Scientist: The target is the metal-binding protein SmbP from Nitrospirota: MMKRKVSPKFFVFMLLGWLVMGTAPVHAASIKQIQEQGQAMVRDAEEMVMHGGMGDGRAILHHCAEVSRQAQAILKLLPAGNSQGREAAPHLEEAIKHCKRVEEMGDKVDPGASLNPAIKARAAAREAMKHLAAMKDDGT

The starting binder is: ESAYQHLKRNEGLFREAFLEALDELATTPRDRRRAERLFYEYRDELYRIVREAERRGIRLSRDDLYHLFRAARDRAIAELAA

Backbone model:
């Protein structure tokens, strides 16, 4: 009768090795990941304008920071040589630019001064999303 | 400042944000006029809700107003798209 127990360390290593071996190729997931992150960016841009309509400058600043962060992350994820990614990039940069303007104005002025750049940032984010949504897997 | 006073003070911002959310659906002058009519209809409904809450002594937060605004916007989107 074998008396040896499988140690917790061996069990953990076998599970971790199995998880690593079972990971799917990243290319198709990367396009879906970009599109999902673009959808999240657009939702934050919607929140930004909605809160601006209610006169809430601190909520504008919060969502603007999130839109800027998400647009920058998407720019880093865009595959080289993807034509829709190239078309999306200037719109992502435009959204970042307008979010920066909102951040510079949000707490210092009435919400009316912040709403116009917030609307422009949302419009840019939505335009970028049209291109992100049209991305195809070009190099699979 | 009361919830009603807050909404009245920010009515112009409320209008701009509401109509901007409908901008992609309202591509014709007729649809833009319809979107504007929807704004005033839902604005008046929002004012009625807020005034009734104040009559009852119910305090509405900024978060409550945000949710009411979102509901109005989403319903207007659905009406304009129909």
């Amino acid at each position: 009768m074998m008396k040896r127990k499988v140690s917790p360390k061996f069990f953990v290593f076998m599970l971790l090795g199995w998880l690593v071996m079972g990971t799917a190729p990243v290319h198709a997931a990367s396009i879906k990941q970009i599109q999902e992150q673009g959808q999240a960016m657009v939702r934050d841009a919607e929140e930004m304008v909605m809160h601006g309509g209610m006169g809430d400058g601190r909520a504008i600043l919060h969502h603007c920071a999130e839109v800027s962060r998400q647009a920058q992350a998407i720019l880093k994820l865009l595959p080289a040589g993807n034509s829709q990614g190239r078309e999306a990039a200037p719109h992502l940069e435009e959204a970042i630019k307008h979010c920066k303007r909102v951040e510079e104005m949000g707490d210092k002025v009435d919400p009316g001064a912040s709403l116009n750049p917030a609307i422009k940032a949302r419009a840019a984010a939505r335009e970028a999303m049209k291109h992100l949504a049209a991305m195809k897997d070009d190099g699979t | 400042e009361s919830a009603y006073q807050h909404l009245k003070r920010n009515e112009g911002l409320f209008r701009e944000a509401f109509l901007e959310a409908l901008d992609e659906l309202a591509t014709t002058p007729r649809d833009r006029r319809r979107a504007e009519r929807l704004f005033y209809e839902y604005r008046d409904e929002l004012y009625r809700i807020v005034r009734e809450a104040e009559r009852r002594g119910i305090r509405l937060s900024r978060d409550d107003l945000y949710h009411l605004f979102r509901a109005a916007r989403d319903r207007a989107i659905a009406e304009l798209a129909a």

All structures and changes in binding described here are predicted, not measured.

What happens with leucine in place of Glu24, in the binder's first helix?

Colleague: Predicted affinity falls. Glu24 rests against the target's Arg126 and forms a salt bridge with it. Leucine cannot pair with that charge, a plausible cause, though the variant has no reliable pose to inspect.

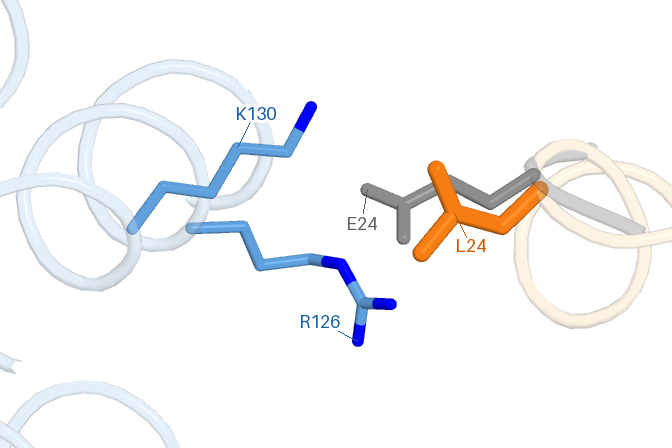
Leucine (orange) in place of the binder's Glu24 (gray), with target Arg126 and Lys130 (blue). The close-ups each come from a single predicted structure, whose polar contacts are dashed; the discussion ignores those that don't recur across predictions.

Scientist: What about isoleucine in place of Phe14 in helix 1, with leucine in place of Phe69 and valine in place of Arg73 in helix 3?

Colleague: The calculation disfavors the set and cannot place it confidently. Originally, Phe14 makes a backbone hydrogen bond with target Gly53, Phe69 lies against target Met50 and Met54, and Arg73 touches Met50 while pairing with target Glu46. No single edit can be blamed.

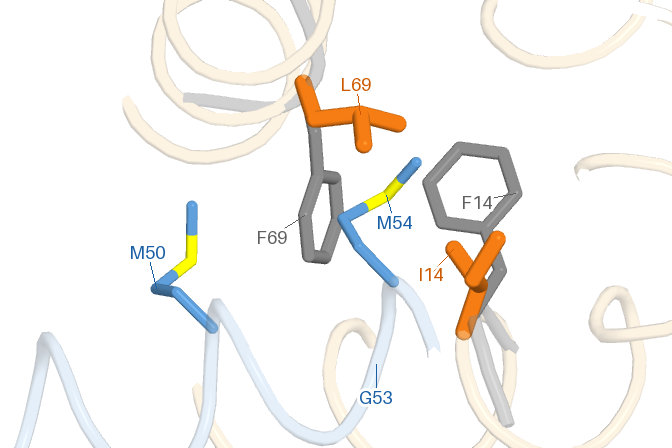
Leucine in place of Phe69 and isoleucine in place of Phe14, overlaid on the earlier pose, with target Met50, Gly53 and Met54.

Scientist: And tyrosine in place of Ala17, in helix 1?

Colleague: It is predicted to be damaging. Alanine's methyl group meets target Val49, and a large ring may not fit there, although the variant's position is uncertain.

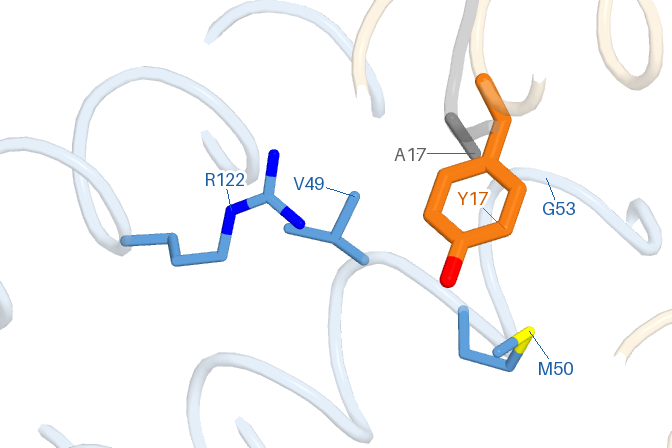
Tyrosine in place of Ala17, with target Val49, Met50, Gly53 and Arg122.

Scientist: Isoleucine in place of Leu13, a turn earlier?

Colleague: Predicted binding is reduced, with no dependable pose. Leu13 nestles against target Gly53, Pro111, Gly112 and Leu115. Isoleucine is similarly hydrophobic but branches nearer the backbone, so shape probably matters.

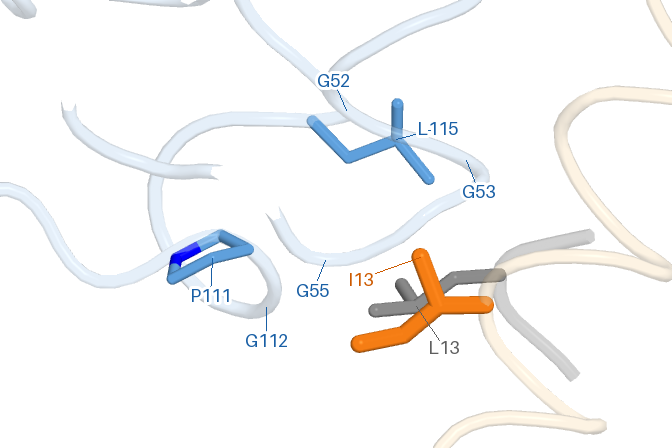
Isoleucine in place of Leu13, with target Gly52, Gly53, Gly55, Pro111, Gly112 and Leu115.

Scientist: How does alanine in place of Arg70 fare, in helix 3?

Colleague: The modelled interaction gets weaker, and its geometry is unclear. Arg70 forms a salt bridge with target Glu47 and leans on target Met50. Alanine presumably lacks the necessary charge and reach.

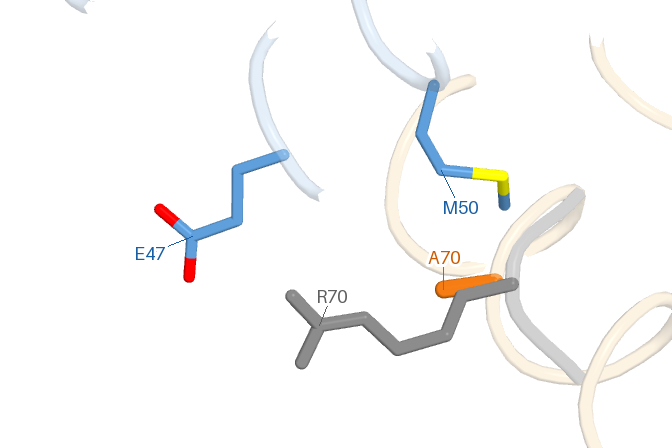
Alanine in place of Arg70, with target Glu47 and Met50.

Scientist: And glutamine in place of Arg70?

Colleague: That too is disfavored, again without a trustworthy pose. A longer, polar but neutral side chain apparently cannot replace the positive charge facing target Glu47.

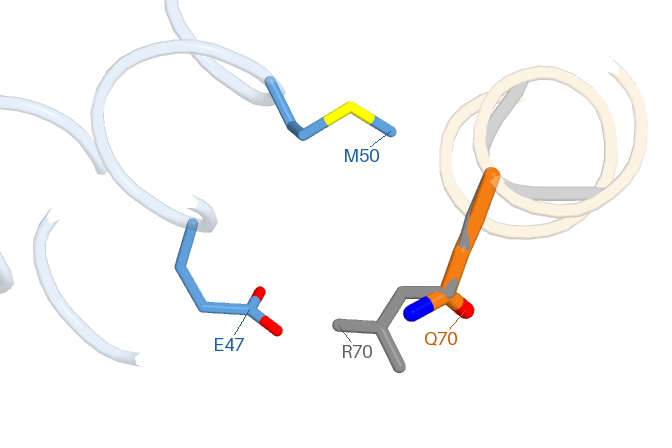
Glutamine in place of Arg70, overlaid on the earlier pose, with target Glu47 and Met50.

Scientist: What does alanine in place of Leu13 do?

Colleague: Predicted affinity falls. The binder's placement is uncertain, but a methyl group probably leaves bare much of the target patch that leucine covers.

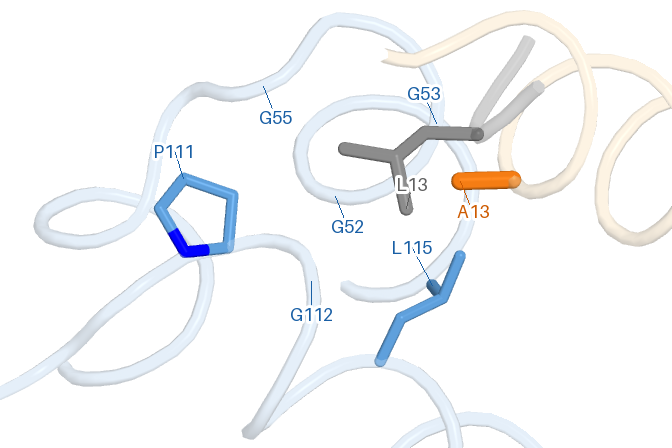
Alanine in place of Leu13, with target Gly52, Gly53, Gly55, Pro111, Gly112 and Leu115.

Scientist: Leucine in place of Phe14?

Colleague: Predicted binding is improved, and this replaces the starting binder as the current lead. Leucine keeps the backbone hydrogen bond to target Gly53 and adds packing against Gly53 and neighboring Met54. That closer fit seems to outweigh losing the salt bridge between binder Arg73 and target Glu46.

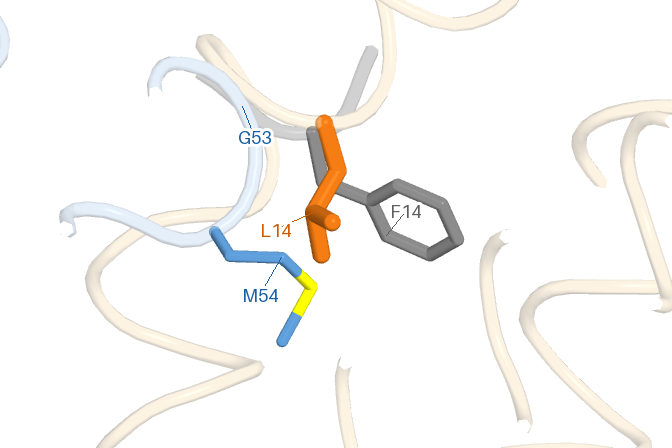
Leucine in place of Phe14, with target Gly53 and Met54.

Scientist: What about glutamine in place of Glu20, valine in place of Ala21 and glutamine in place of Glu24, all in helix 1?

Colleague: Predicted affinity falls sharply, and no clear pose emerges. In the current lead, Glu20 touches target Ile119 and pairs with target Arg122, which Ala21 only grazes, while Glu24 pairs with target Arg126 and Lys130. Removing two negative charges opposite this basic patch may be costly, but valine's bulk could also contribute.

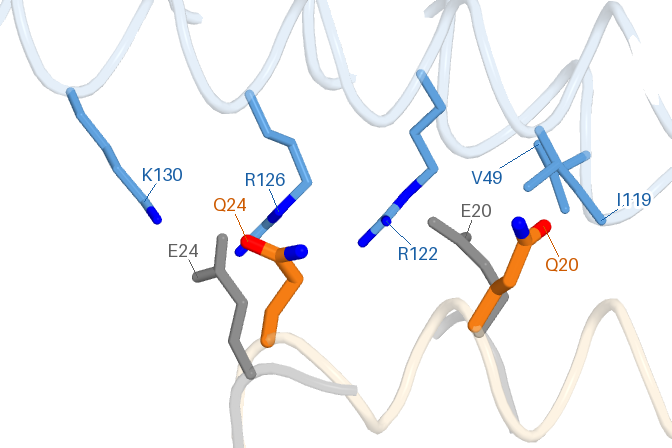
Glutamine in place of both Glu20 and Glu24, overlaid on the earlier pose, with target Val49, Ile119, Arg122, Arg126 and Lys130.

Scientist: Serine in place of Asn10, tyrosine in place of Glu20 and histidine in place of Arg70?

Colleague: Together they are predicted to be very damaging, leaving the pose unresolved. Asn10, in helix 1, only brushes target Gly53, Met54 and Gly55. The other edits remove the charged partners of target Arg122 and Glu47, a possible explanation that this trial cannot isolate.

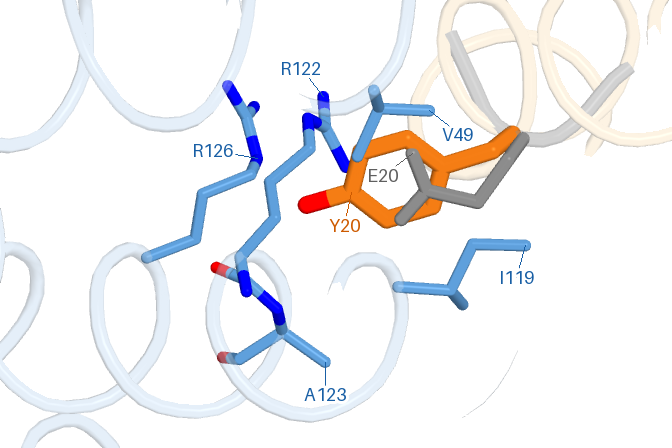
Tyrosine in place of Glu20, overlaid on the earlier pose, with target Val49, Ile119, Arg122, Ala123 and Arg126.

Scientist: Methionine in place of Leu14, isoleucine in place of Glu16 and methionine in place of Phe69?

Colleague: The modelled interaction gets stronger, so all three enter the current lead. Met14 keeps the backbone bond to target Gly53 but loses leucine's packing. Ile16 touches target Leu115 as glutamate does, perhaps suiting that nonpolar neighbor better, and Met69 still meets target Met50 and Met54. Elsewhere, binder Asp23 gains a salt bridge to target Arg122, while binder Glu24 and Leu65 lose packing against target Arg126 and Met54, respectively.

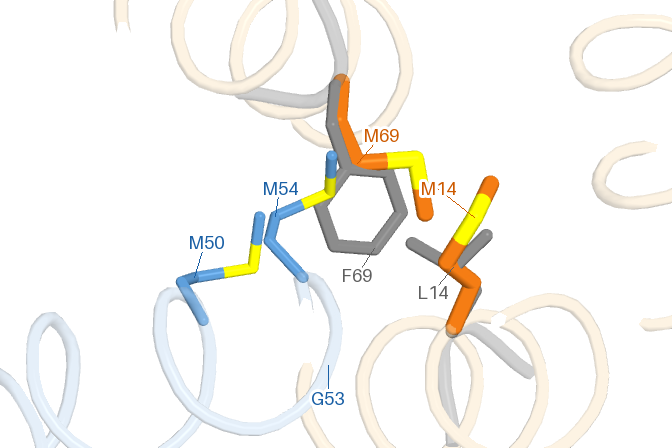
Methionine in place of both Leu14 and Phe69, with target Met50, Gly53 and Met54.

Scientist: What about leucine in place of Met14 alone?

Colleague: Predicted binding is reduced, so methionine stays. Leucine retains the backbone bond and even adds packing against target Gly53, so the contacts don't explain this result.

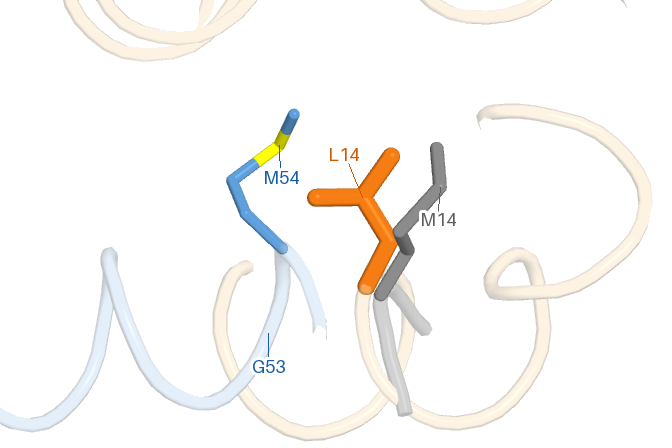
Leucine in place of Met14, with target Gly53 and Met54.

Scientist: Glutamine in place of Tyr66, in helix 3?

Colleague: The calculation strongly disfavors it. Tyr66 hydrogen-bonds to target Glu47 and lies against target Met50 and His51, whereas glutamine keeps only His51. Binder Leu65 regains contact with target Met54, but binder Glu20 loses a backbone hydrogen bond with target Arg122. The ring's broad surface is probably the main loss.

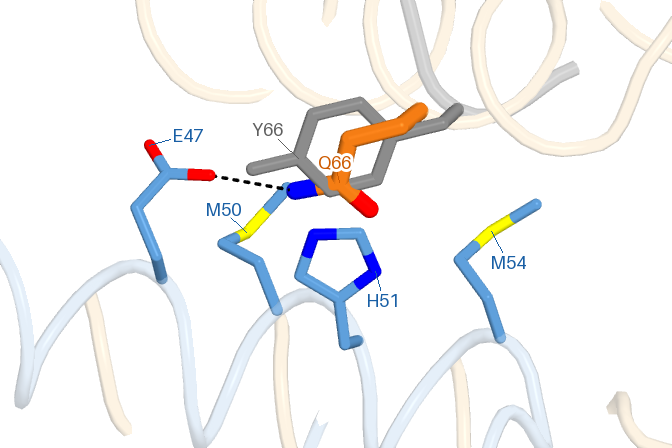
Glutamine in place of Tyr66, with target Glu47, Met50, His51 and Met54.

Scientist: And tyrosine in place of Arg70?

Colleague: Predicted affinity falls. A hydrogen bond replaces the salt bridge to target Glu47, and the new ring meets target Met50. Binder Tyr66 gives up its own Glu47 bond and Met50 contact, bonding to target His51 instead. Binder Leu7 and Leu65 gain packing against target Met54. As with alanine and glutamine here, the missing charge seems important.

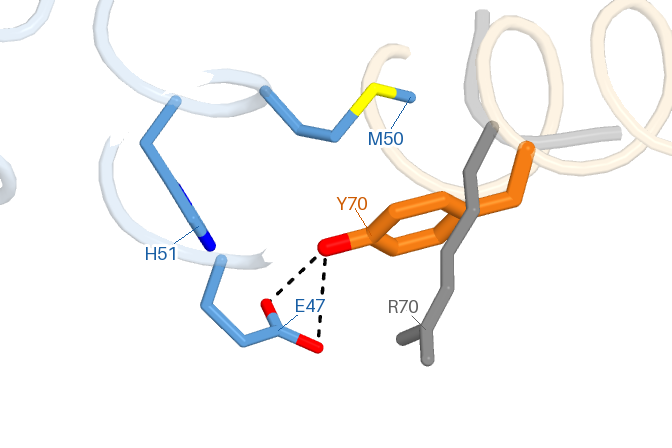
Tyrosine in place of Arg70, with target Glu47, Met50 and His51.

Scientist: Serine in place of Asp23, in helix 1?

Colleague: Predicted binding is essentially unchanged, and the current lead stays. Serine makes no lasting target contact. The salt bridge to target Arg122 disappears, as does the one between binder Glu24 and target Lys130, suggesting both are dispensable here.

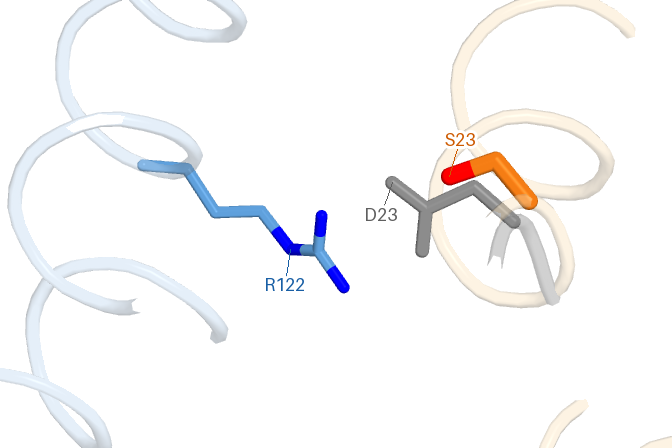
Serine in place of Asp23, with target Arg122.

Scientist: What happens with phenylalanine in place of Met69?

Colleague: Predicted affinity rises sharply, making this the current lead. The ring keeps the contacts with target Met50 and Met54 and adds target Gly53, although binder Leu13 loses touch with target Gly112. A flat, rigid side chain probably covers this surface better, and the earlier triple edit likely gains despite its Met69.

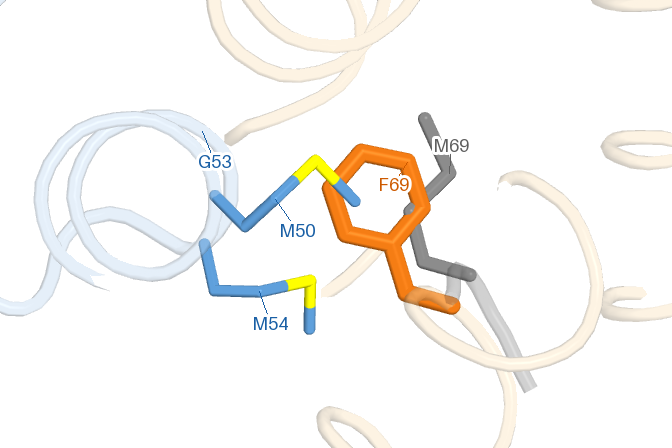
Phenylalanine in place of Met69, with target Met50, Gly53 and Met54.

Scientist: Phenylalanine in place of Leu13, tyrosine in place of Glu20 and phenylalanine in place of Tyr66?

Colleague: The set is predicted to be tolerated, with no clear gain, and is not carried forward. Phe13 adds target Pro111 and Gly112 to leucine's contacts. Tyr20 preserves the packing against target Ile119 and the backbone bond with target Arg122. Phe66 keeps tyrosine's packing but loses its hydrogen bond to target Glu47. Gains and losses could be cancelling.

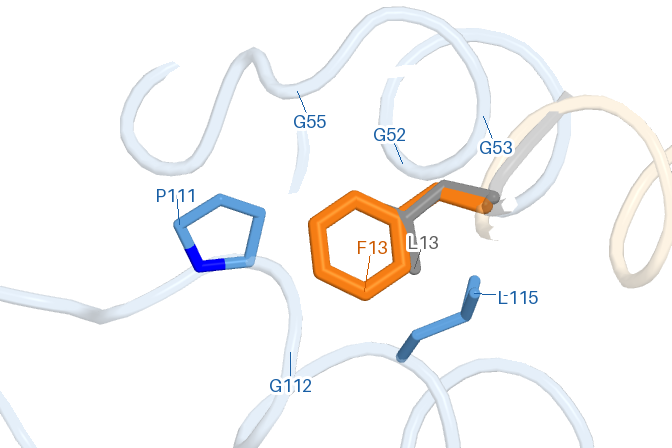
Phenylalanine in place of Leu13, with target Gly52, Gly53, Gly55, Pro111, Gly112 and Leu115.

Scientist: And glutamine in place of Glu24 alone?

Colleague: Predicted binding is about the same, so glutamate stays. Salt bridges to target Arg126 and Lys130 give way to a hydrogen bond and packing with Arg126. A polar partner may suffice here, which leucine cannot provide.

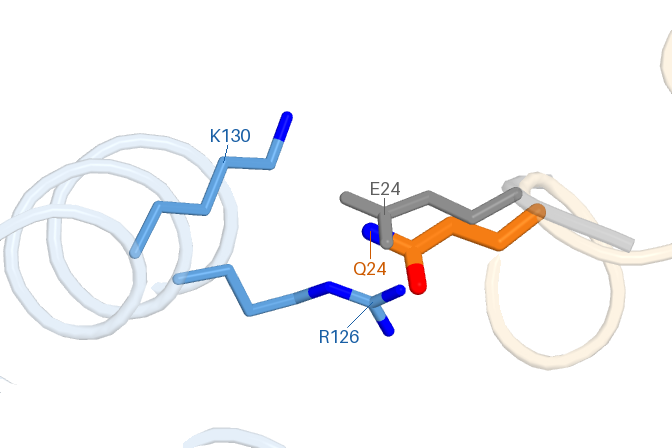
Glutamine in place of Glu24, with target Arg126 and Lys130.

Scientist: Which design is best overall?

Colleague: The one with methionine in place of Phe14 and isoleucine in place of Glu16, with Phe69 restored. Its predicted binding is greatly improved over the start, and its interface is confidently modelled: ESAYQHLKRNEGLMRIAFLEALDELATTPRDRRRAERLFYEYRDELYRIVREAERRGIRLSRDDLYHLFRAARDRAIAELAA

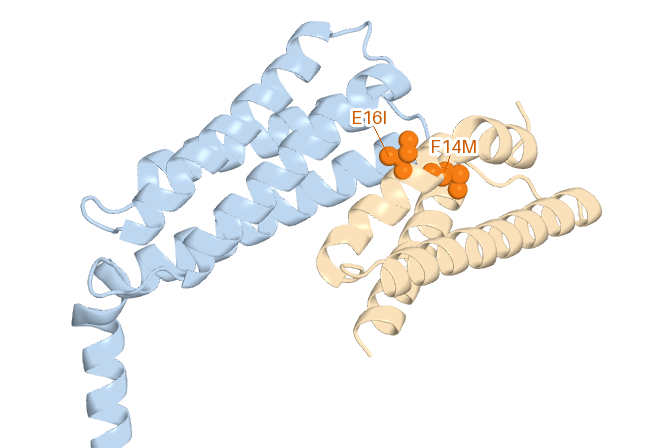
The final complex, with the target pale blue, the binder pale orange and its changed side chains, Met14 and Ile16, as orange spheres.

Scientist: What does this target want from a binder?

Colleague: On the binder's third helix, the predictions favor aromatic rings at 66 and 69 over the target's Met50, His51 and Met54, with arginine at 70 facing target Glu47.

On the first helix, they favor leucine at 13, or possibly phenylalanine, and methionine at 14, which in the final model bonds through its backbone to target Gly53 and touches target Met54. Isoleucine at 16 plausibly suits target Leu115, though it is never tested alone. Alanine suits 17, and glutamate or glutamine at 24 serves target Arg126.

The calculation argues against losing either ring on helix 3, removing the charge at 70, putting alanine or isoleucine at 13, adding a bulky ring at 17, or placing leucine at 24, opposite the target's basic patch.